This site poses a mixed chemical problem: a strand offers backbone hydrogen bonds, while the surrounding surface sets greasy side chains beside charged ones. The target is a Salmonella M20 metallopeptidase family protein, and the binder is a 93-residue minibinder. All structures and binding outcomes here come from prediction, not laboratory measurement.

Target sequence: MKLKTSLLVASLFFSSWSSFASTEEWMKTAVNEQYNDAVQIRRDIHQHAELGNQEFRTQKVVVDFLKKQGIDVVTGWKNAPTAVIGIINPDKKNTIALRTELDALPIKENTGLPFASTMTGKYLGKDGPVSHMCGHDVHMAMLMSAAKILQQKKEKFDNRVVLIFQPAEEGDSLHDPFDKDAPLSGANALVNDGLIEKYDIKHVFGIHVMAR

Starting binder: DDDDDDLVVINIVVDVDDDGDDVDVEVDVESDDDPEVEIEFDDDDDTVTIIIRFPNGNSVIVELFFLGPGTILLTIRLNGKPVILPLVFVFFD

Folding the sequences together gives this model.
Amino acid sequence: MKLKTSLLVASLFFSSWSSFASTEEWMKTAVNEQYNDAVQIRRDIHQHAELGNQEFRTQKVVVDFLKKQGIDVVTGWKNAPTAVIGIINPDKKNTIALRTELDALPIKENTGLPFASTMTGKYLGKDGPVSHMCGHDVHMAMLMSAAKILQQKKEKFDNRVVLIFQPAEEGDSLHDPFDKDAPLSGANALVNDGLIEKYDIKHVFGIHVMAR
Amino acid sequence: DDDDDDLVVINIVVDVDDDGDDVDVEVDVESDDDPEVEIEFDDDDDTVTIIIRFPNGNSVIVELFFLGPGTILLTIRLNGKPVILPLVFVFFD
């Protein structure tokens, strides 16, 4: 894979009083109805953080959520067993992929939050703390909430939507990546297992939010 | 994996300051080509428009609508075709 990266950064100042952009009323209603549920999804995932390629509880949470919405779910990827793929409008040909991440970091959480992680796990054979200090819990909740709305409104668009919940974005917790025998992990494992070709994926979007 | 020139990966990072008044948007495009990236801001409508133009004439347009605290609405157009309205929630600690 030989891709060039182009990065552009721009800073924007919003006035303290700004008018709404024009949007359809159903979108505002859907967002208001989902906000509190998204917060609870995020907090549950945050509290039960899991390391890369060990994300089995997180996988089940995502699978159960997508299935409840009636979204087609594919798991059992040979080299990415914790991955979750969701498919909305499976018979449509115009595919867009949306991507998020399952894994947490081997870092102790000292935030004092009521949903703070007290999880532990083995990172490269060593026991230690586990927490979502890179925001993957937020990103998952965002994509799960978007998936619910997209599924509810699937007749309003002519696209197949492929939801990609990849494992081990921050790294494999089971194998040292500098070991010459280390297996492929994360997104590379999914690509090697044929994800791109299976769904004719040409565009992948990742949406990340950070608070300063 | 293959050397398919068609695969494009677009990462959008929305960075909100601790006041909640200022938003930074970063765009990272992974492709075989060197795209031109333009970001336009409409302060009156609280909208950010990202326009990505590839040398072969293909384009991607992403619009971000900031609807209020913790709420972003996103739309995508591919080669001028309107496509998807995924909804994005933003949390502040």
């Amino acid at each position: 894979m030989k891709l060039k990266t182009s990065l552009l950064v721009a800073s924007l100042f919003f006035s303290s009083w700004s008018s709404f952009a024009s949007t359809e009323e159903w979108m505002k209603t859907a967002v208001n109805e989902q906000y509190n549920d998204a917060v609870q999804i995020r907090r549950d995932i945050h509290q039960h953080a899991e390391l890369g390629n060990q994300e089995f509880r997180t996988q089940k949470v995502v699978v159960d959520f997508l299935k409840k919405q009636g979204i087609d779910v594919v798991t059992g990827w040979k080299n990415a067993p914790t991955a979750v793929i969701g498919i909305i409008n499976p018979d449509k040909k115009n595919t867009i992929a949306l991507r998020t991440e399952l894994d947490a970091l081997p870092i102790k959480e000292n935030t004092g939050l009521p949903f703070a992680s007290t999880m532990t796990g083995k990172y490269l054979g060593k026991d230690g703390p586990v927490s979502h200090m890179c925001g993957h819990d937020v990103h998952m909740a965002m994509l799960m909430s978007a998936a619910k709305i997209l599924q509810q409104k699937k007749e309003k668009f002519d696209n197949r939507v492929v939801l990609i919940f990849q494992p081990a974005e921050e790294g494999d917790s089971l194998h040292d990546p500098f070991d010459k025998d280390a297996p492929l992990s994360g997104a590379n494992a999914l690509v090697n297992d044929g994800l791109i070709e299976k769904y004719d994926i040409k565009h992948v979007f990742g949406i990340h939010v950070m608070a300063r | 994996d293959d050397d398919d020139d068609d695969l494009v990966v677009i990462n959008i990072v929305v960075d909100v300051d601790d006041d909640g008044d200022d938003v930074d948007v970063e765009v990272d495009v992974e492709s075989d080509d060197d795209p031109e990236v333009e970001i336009e801001f409409d302060d009156d409508d609280d909208t950010v428009t990202i326009i990505i133009r590839f040398p072969n004439g293909n384009s991607v347009i992403v619009e971000l609508f900031f609807l209020g605290p913790g709420t972003i609405l996103l739309t995508i157009r591919l080669n001028g075709k309107p496509v998807i309205l995924p909804l994005v929630f933003v949390f502040f600690d």

The binder's first strand pairs with the target's backbone from Lys202 to Arg212. Each design adds mutations to the incumbent, the best binder so far, and mutated residues always belong to the binder.

Val13, in the pairing strand, rests on the target's His208 and Met210, while Leu67 has no steady partner. How would you characterise binding after Val13Ile + Leu67Glu?

Result: Predicted binding is essentially unchanged, so the incumbent stays. Ile13 keeps the same neighbours. Glu67 forms a salt bridge with the target's Lys28 but also approaches its Glu24, so attraction and repulsion may cancel.

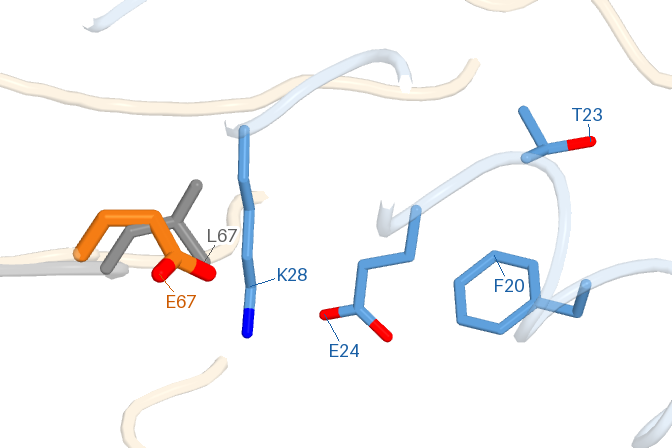
Leu67Glu near the target's Glu24 and Lys28, with the old side chain gray, the new one orange and target residues blue. Only one of the repeated predictions is pictured each time, with dashes for its possible hydrogen bonds; the text follows the consensus of the predictions, so the two can differ.

Asp24 forms a salt bridge with the target's Arg212. Among loop residues, Asp45 grazes the target's Phe20 and Asp44 makes no lasting contact. Is Asp24Glu + Asp44His + Asp45Asn a stronger binder, a weaker binder, or no change?

Result: No real change is predicted. Glu24 trades the bridge for the target's Ser11, and the loop mutations only brush the surface. That bridge appears dispensable here.

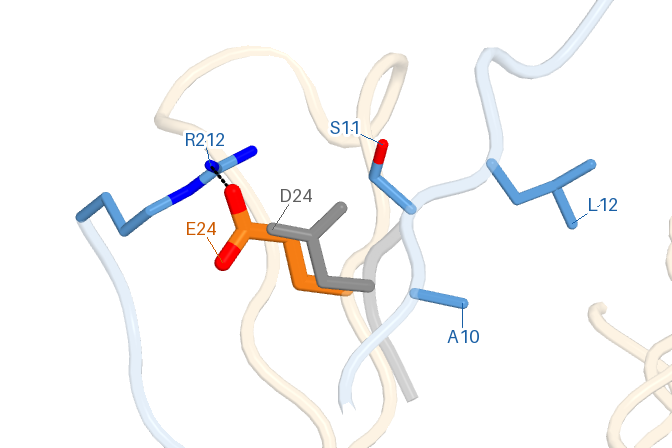
Asp24Glu with the target's Ser11 and Arg212.

Phe66 has no steady contact, and loop residue Ile84 just reaches the target's Leu150. Does Phe66Ile + Ile84Val reduce binding?

Result: No, modelled binding holds. The binder shifts and Val84 meets the target's Met27, but contacts with its Val31 and Ile96 are rearranged or lost, suggesting an even trade.

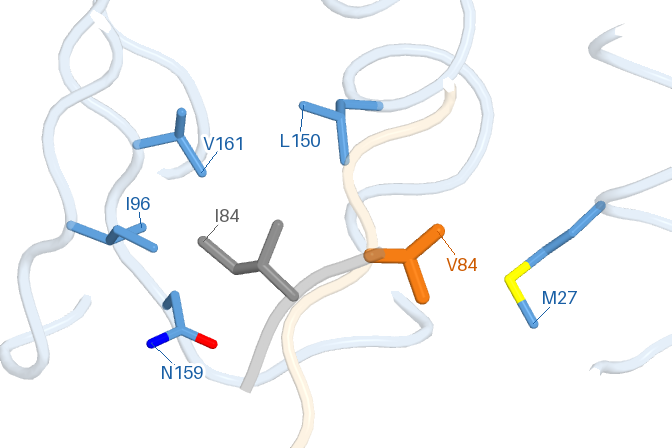
Ile84Val with the target's Met27, Ile96 and Leu150.

Val13 lies against the target's His208 and Met210, Ile76 against its Phe205, and Pro35 has no stable partner. If Val13Leu + Pro35His + Ile76Leu were made, would binding suffer?

Result: Yes, predicted binding suffers, and the design is dropped. The pose moves, yet both leucines keep the old partners and Leu76 adds the target's Ile96. Contacts do not explain the loss, though leucine generally suits strands less than valine or isoleucine.

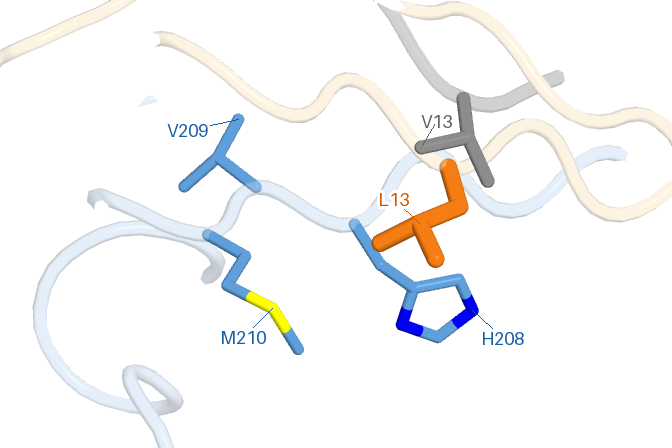
Val13Leu beside the target's His208 and Met210.

Asp15, in the pairing strand, forms a salt bridge with the target's Arg212. Leu78 touches the target's Ile96 and His203, and terminal Asp93 has no regular partner. What is the outcome of Asp15Ile + Leu78Ile + Asp93Asn?

Result: Predicted binding improves, and this becomes the incumbent. Ile15 lies against the target's Met210 and Arg212, Ile78 retains only its His203, and Asn93 makes a backbone hydrogen bond to its Arg42. A greasy, strand-favouring residue may serve position 15 better than a charge, but no mutation is tested alone.

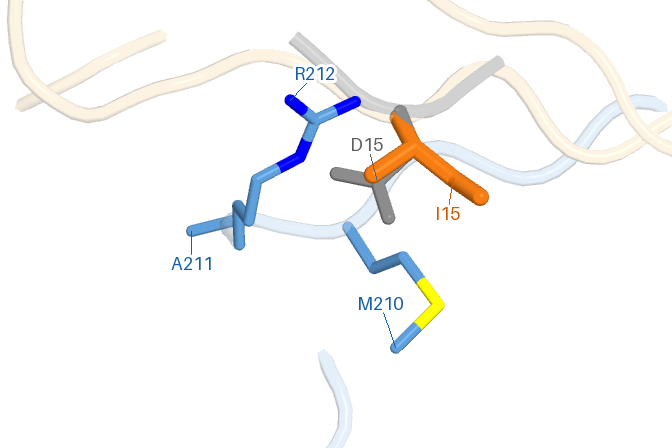
Asp15Ile beside the target's Met210 and Arg212.

Val13 still sits on the target's His208 and Met210, and Val62 skims its Phe205. Where does Val13Ile + Val62Met belong: stronger, weaker, or no change?

Result: No appreciable change is computed. Ile13 keeps its partners and the longer Met62 settles on that phenylalanine. The binder shifts and Leu74 leaves the target's Ile207, perhaps offsetting the gain.

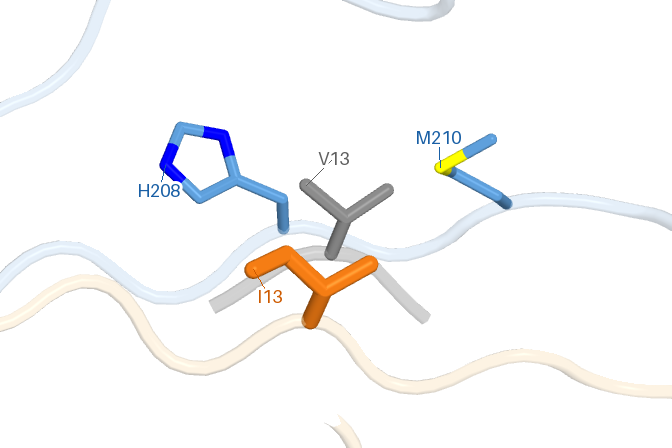
Val13Ile with the target's His208 and Met210.

Leu7 nestles against the target's Ile196, Ile201 and Lys202. Ile10 pairs with the target's backbone and touches its Phe205, while Val13 covers its His208 and Met210. Does Leu7Gln + Ile10Trp + Val13Ser reduce binding?

Result: Yes, predicted binding falls sharply. Gln7 loses both isoleucines and Ser13 hardly reaches its partners. Trp10 preserves the pairing and adds a hydrogen bond to the target's His203. Lost hydrophobic packing is a likely cause, although tryptophan's bulk may contribute.

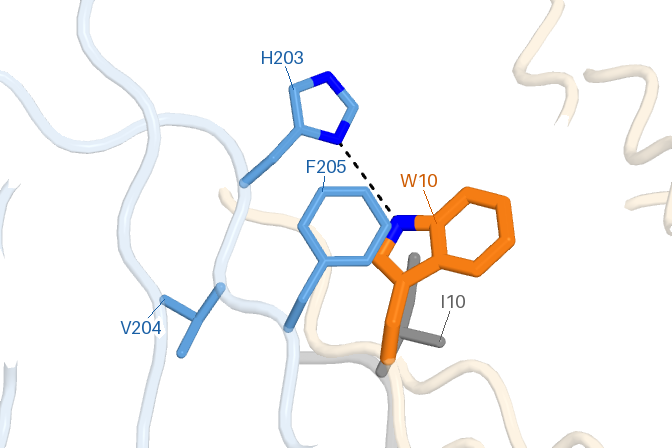
Ile10Trp with the target's His203, Val204 and Phe205.

Val16 makes backbone hydrogen bonds with the target's Met210 and Arg212. Leu67 has no steady partner, and Pro86 grazes the target's Leu150. Would binding suffer under Val16Ala + Leu67Glu + Pro86Glu?

Result: No, it is expected to hold steady. Ala16 keeps both partners, as backbone bonds need no particular side chain, and the glutamates make only glancing contacts.

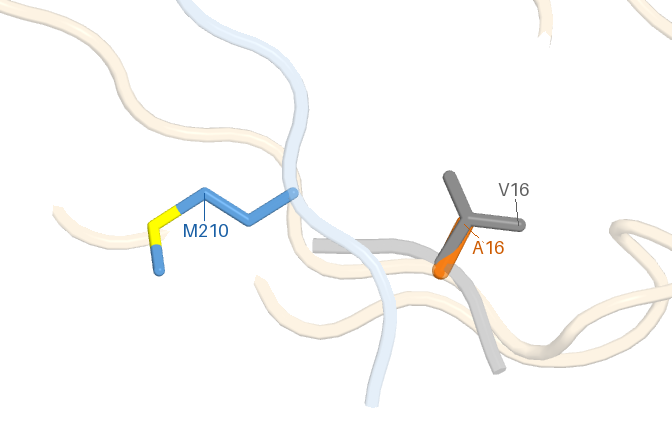
Val16Ala near the target's Met210, with the old binder laid onto the new pose.

Ile12 pairs with the target's Gly206 and His208 and leans on its Ile207. Asp24 now only brushes the target's Arg212, and Val83 touches its Ile96 and Asn159. How does binding respond to Ile12Lys + Asp24Asn + Val83Ile?

Result: Predicted binding is severely impaired. Lys12 loses its backbone bonds and the isoleucine contact, and the pairing slips, with Val9 taking over Val8's bond to the target's Lys202. Asn24 loses only a marginal contact and Ile83 keeps its neighbours, making the charge at this greasy position the main suspect.

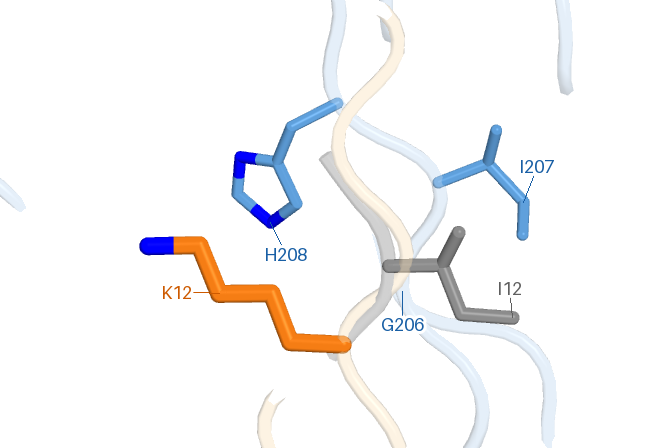
Ile12Lys with the target's Gly206, Ile207 and His208.

Leu74 contacts the target's Ile207, whereas Leu87 has no consistent partner. Is Leu74Phe + Leu87Phe stronger, weaker, or no different?

Result: About the same in the model. Phe74 keeps its partner, and Phe87 reaches the target's Leu98, Ala146, Leu150 and Ile207. However, the pose shifts and Ile12 loses that isoleucine, so the rings may displace packing as much as add it.

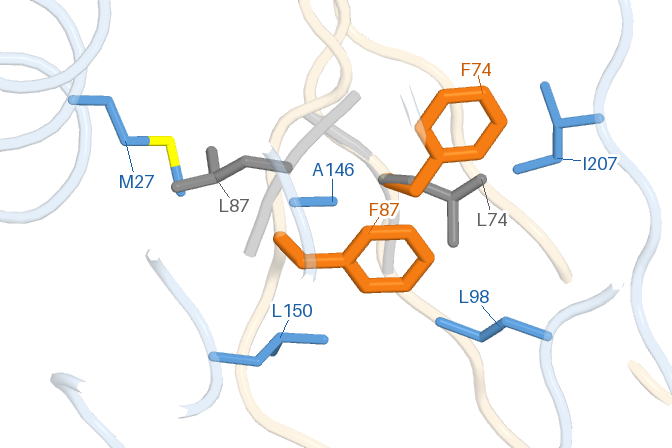
Leu74Phe + Leu87Phe with the target's Leu98, Ala146, Leu150 and Ile207, the old binder laid onto the new pose.

In the loops, Asp6 now lightly touches the target's Lys202, and Leu85 has no lasting contact. Does Asp6Ser + Leu85Glu reduce binding?

Result: No, it increases predicted binding, and both mutations join the incumbent. Glu85 lies against the target's Lys153, Lys156 and Phe157, where negative charge plausibly suits the lysines. Ser6 remains marginal, but in the shifted pose Asp5 forms a salt bridge with the target's Lys202. Either mutation could be responsible.

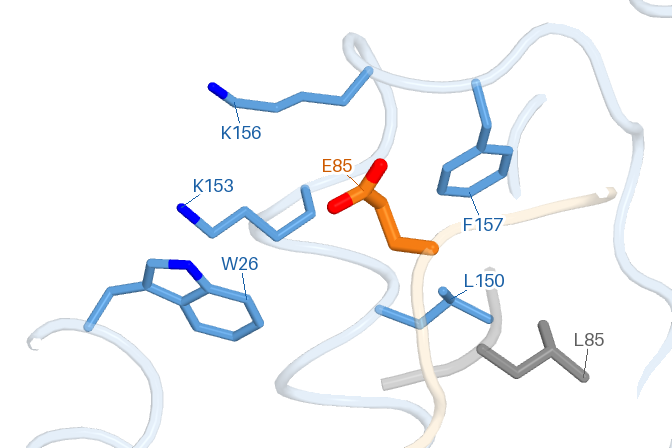
Leu85Glu with the target's Lys153, Lys156 and Phe157, the old binder laid onto the new pose.

Ile10 rests on the target's Phe205, Val83 on its Ile96, and Phe89 on its Met142, Ala146 and Ile207. If Ile10Val + Val83Ser + Phe89Arg were made, would binding suffer?

Result: No, modelled binding stays level. Val10 preserves pairing and packing, and Ser83 hydrogen-bonds to the target's Asn159. As the binder shifts, Arg89 moves to the target's Val31 and Tyr35, possibly sparing its charge from burial.

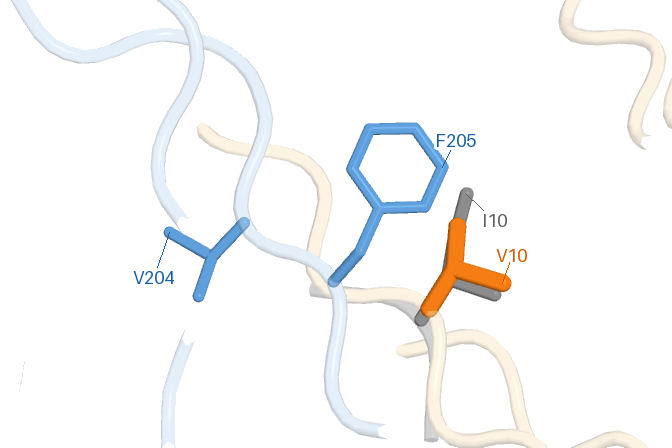
Ile10Val beside the target's Val204 and Phe205.

Neither Asp21, in a loop, nor Ile39, in a strand, touches the target steadily. How would you characterise Asp21Val + Ile39Asp?

Result: Predicted binding is impaired. The pose moves, but neither new residue gains a steady contact, so the interface offers no direct explanation. Aspartate is a poor strand former and may unsettle the binder's fold.

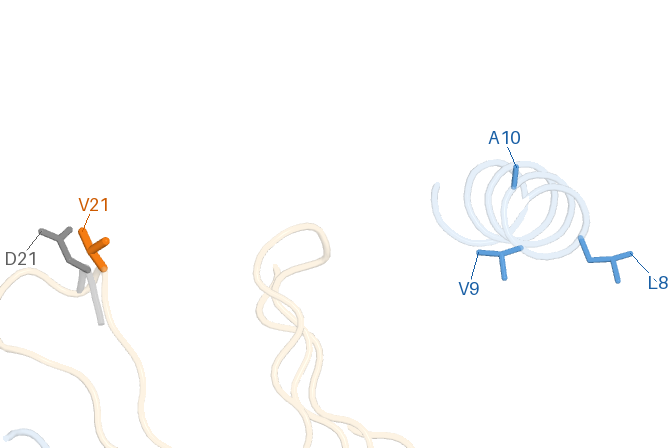
Asp21Val with the target's Leu8, Val9 and Ala10.

Val16 pairs with the target's Met210 and Arg212, and loop residue Phe91 lies on its Met142 and Val209. Which bin fits Val16Ala + Phe91Pro: stronger, weaker, or no change?

Result: No change, by prediction. Ala16 again keeps the pairing. In a shifted pose, Pro91 finds the target's Ala38, Val39, Arg42 and Val138, which may compensate for the lost ring.

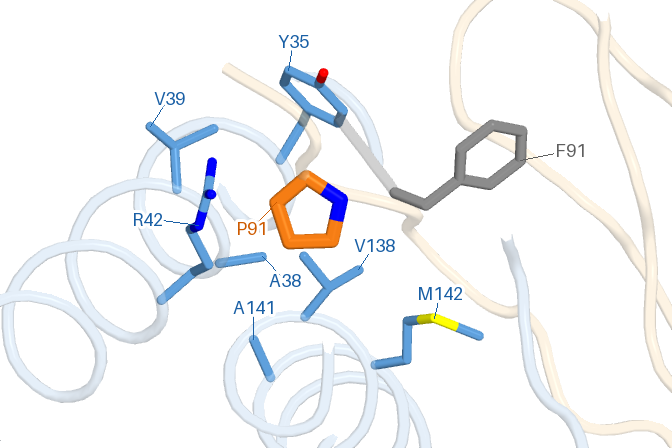
Phe91Pro with the target's Ala38, Val39, Arg42, Val138 and Met142.

Leu67 still lacks a partner, while Ile84 now touches the target's Phe157 and makes a backbone hydrogen bond to its Asn159. Does Leu67Glu + Ile84Leu reduce binding?

Result: No, computed binding holds. Leu84 keeps these contacts and adds the target's Ile96, while Glu67 hydrogen-bonds to its Thr23. Given the earlier designs, glutamate at 67 seems tolerated but unhelpful.

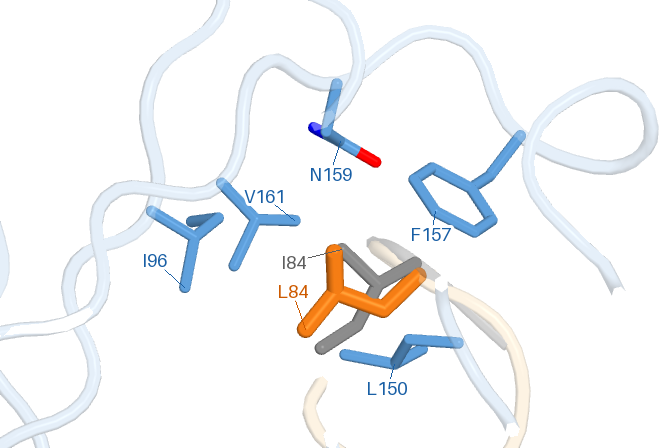
Ile84Leu with the target's Ile96, Phe157 and Asn159.

Glu26 has no stable contact, and strand residue Val88 sits on the target's Ile149. Would binding suffer with Glu26Lys + Val88Ile?

Result: No, it is predicted to remain steady. The pose shifts, Lys26 finds no partner, and Ile88 adds the target's Met27, apparently too modest a gain to matter.

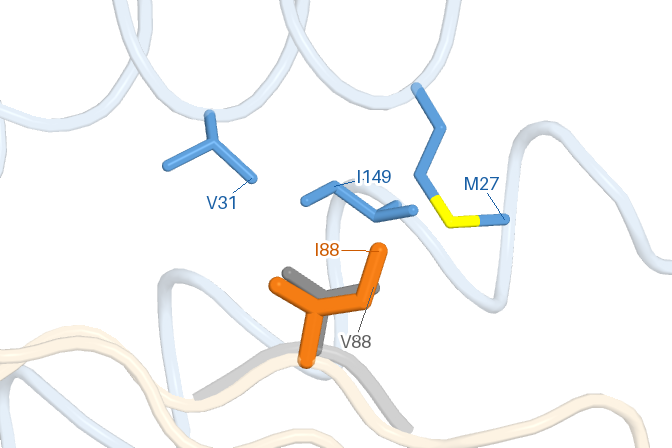
Val88Ile with the target's Met27 and Ile149.

The best design overall carries Asp6Ser + Asp15Ile + Leu78Ile + Leu85Glu + Asp93Asn. It is predicted to bind better than the start, with a confidently modelled interface.

Final binder: DDDDDSLVVINIVVIVDDDGDDVDVEVDVESDDDPEVEIEFDDDDDTVTIIIRFPNGNSVIVELFFLGPGTILLTIRINGKPVIEPLVFVFFN

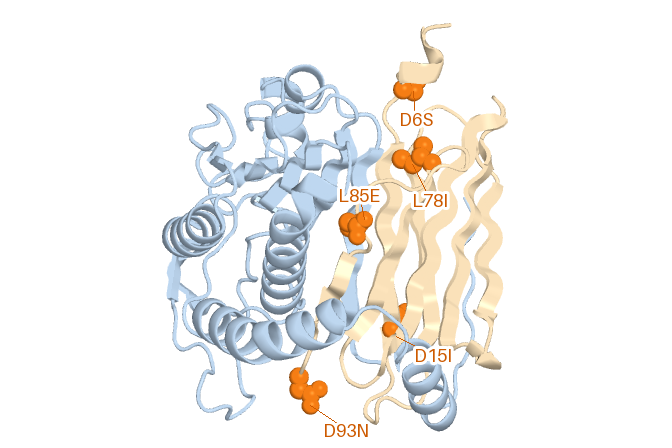
The final complex, with the target pale blue, the binder pale orange and side chains that differ from the start as orange spheres.

The predictions favour a binder that extends the target's sheet through backbone bonds at binder positions 8, 10, 12, 14 and 16. They favour hydrophobic side chains at 7, 10, 12, 13 and 15, with valine or isoleucine at 10 and 13, while alanine suffices at 16. Binder Val60, Val62 and Ile76 cover the target's Phe205. Residues 87 to 92 add greasy packing against the target's helices, though 89 and 91 tolerate very different replacements.

Acidic residues fit at the rim, with binder Glu85 by the target's Lys153 and Lys156 and binder Asp5 by its Lys202. Because mutations come in groups, the warnings are inferences: avoid lysine at 12, polar replacements at 7 and 13, and aspartate at 39, and do not expect an extra contact alone to improve predicted binding.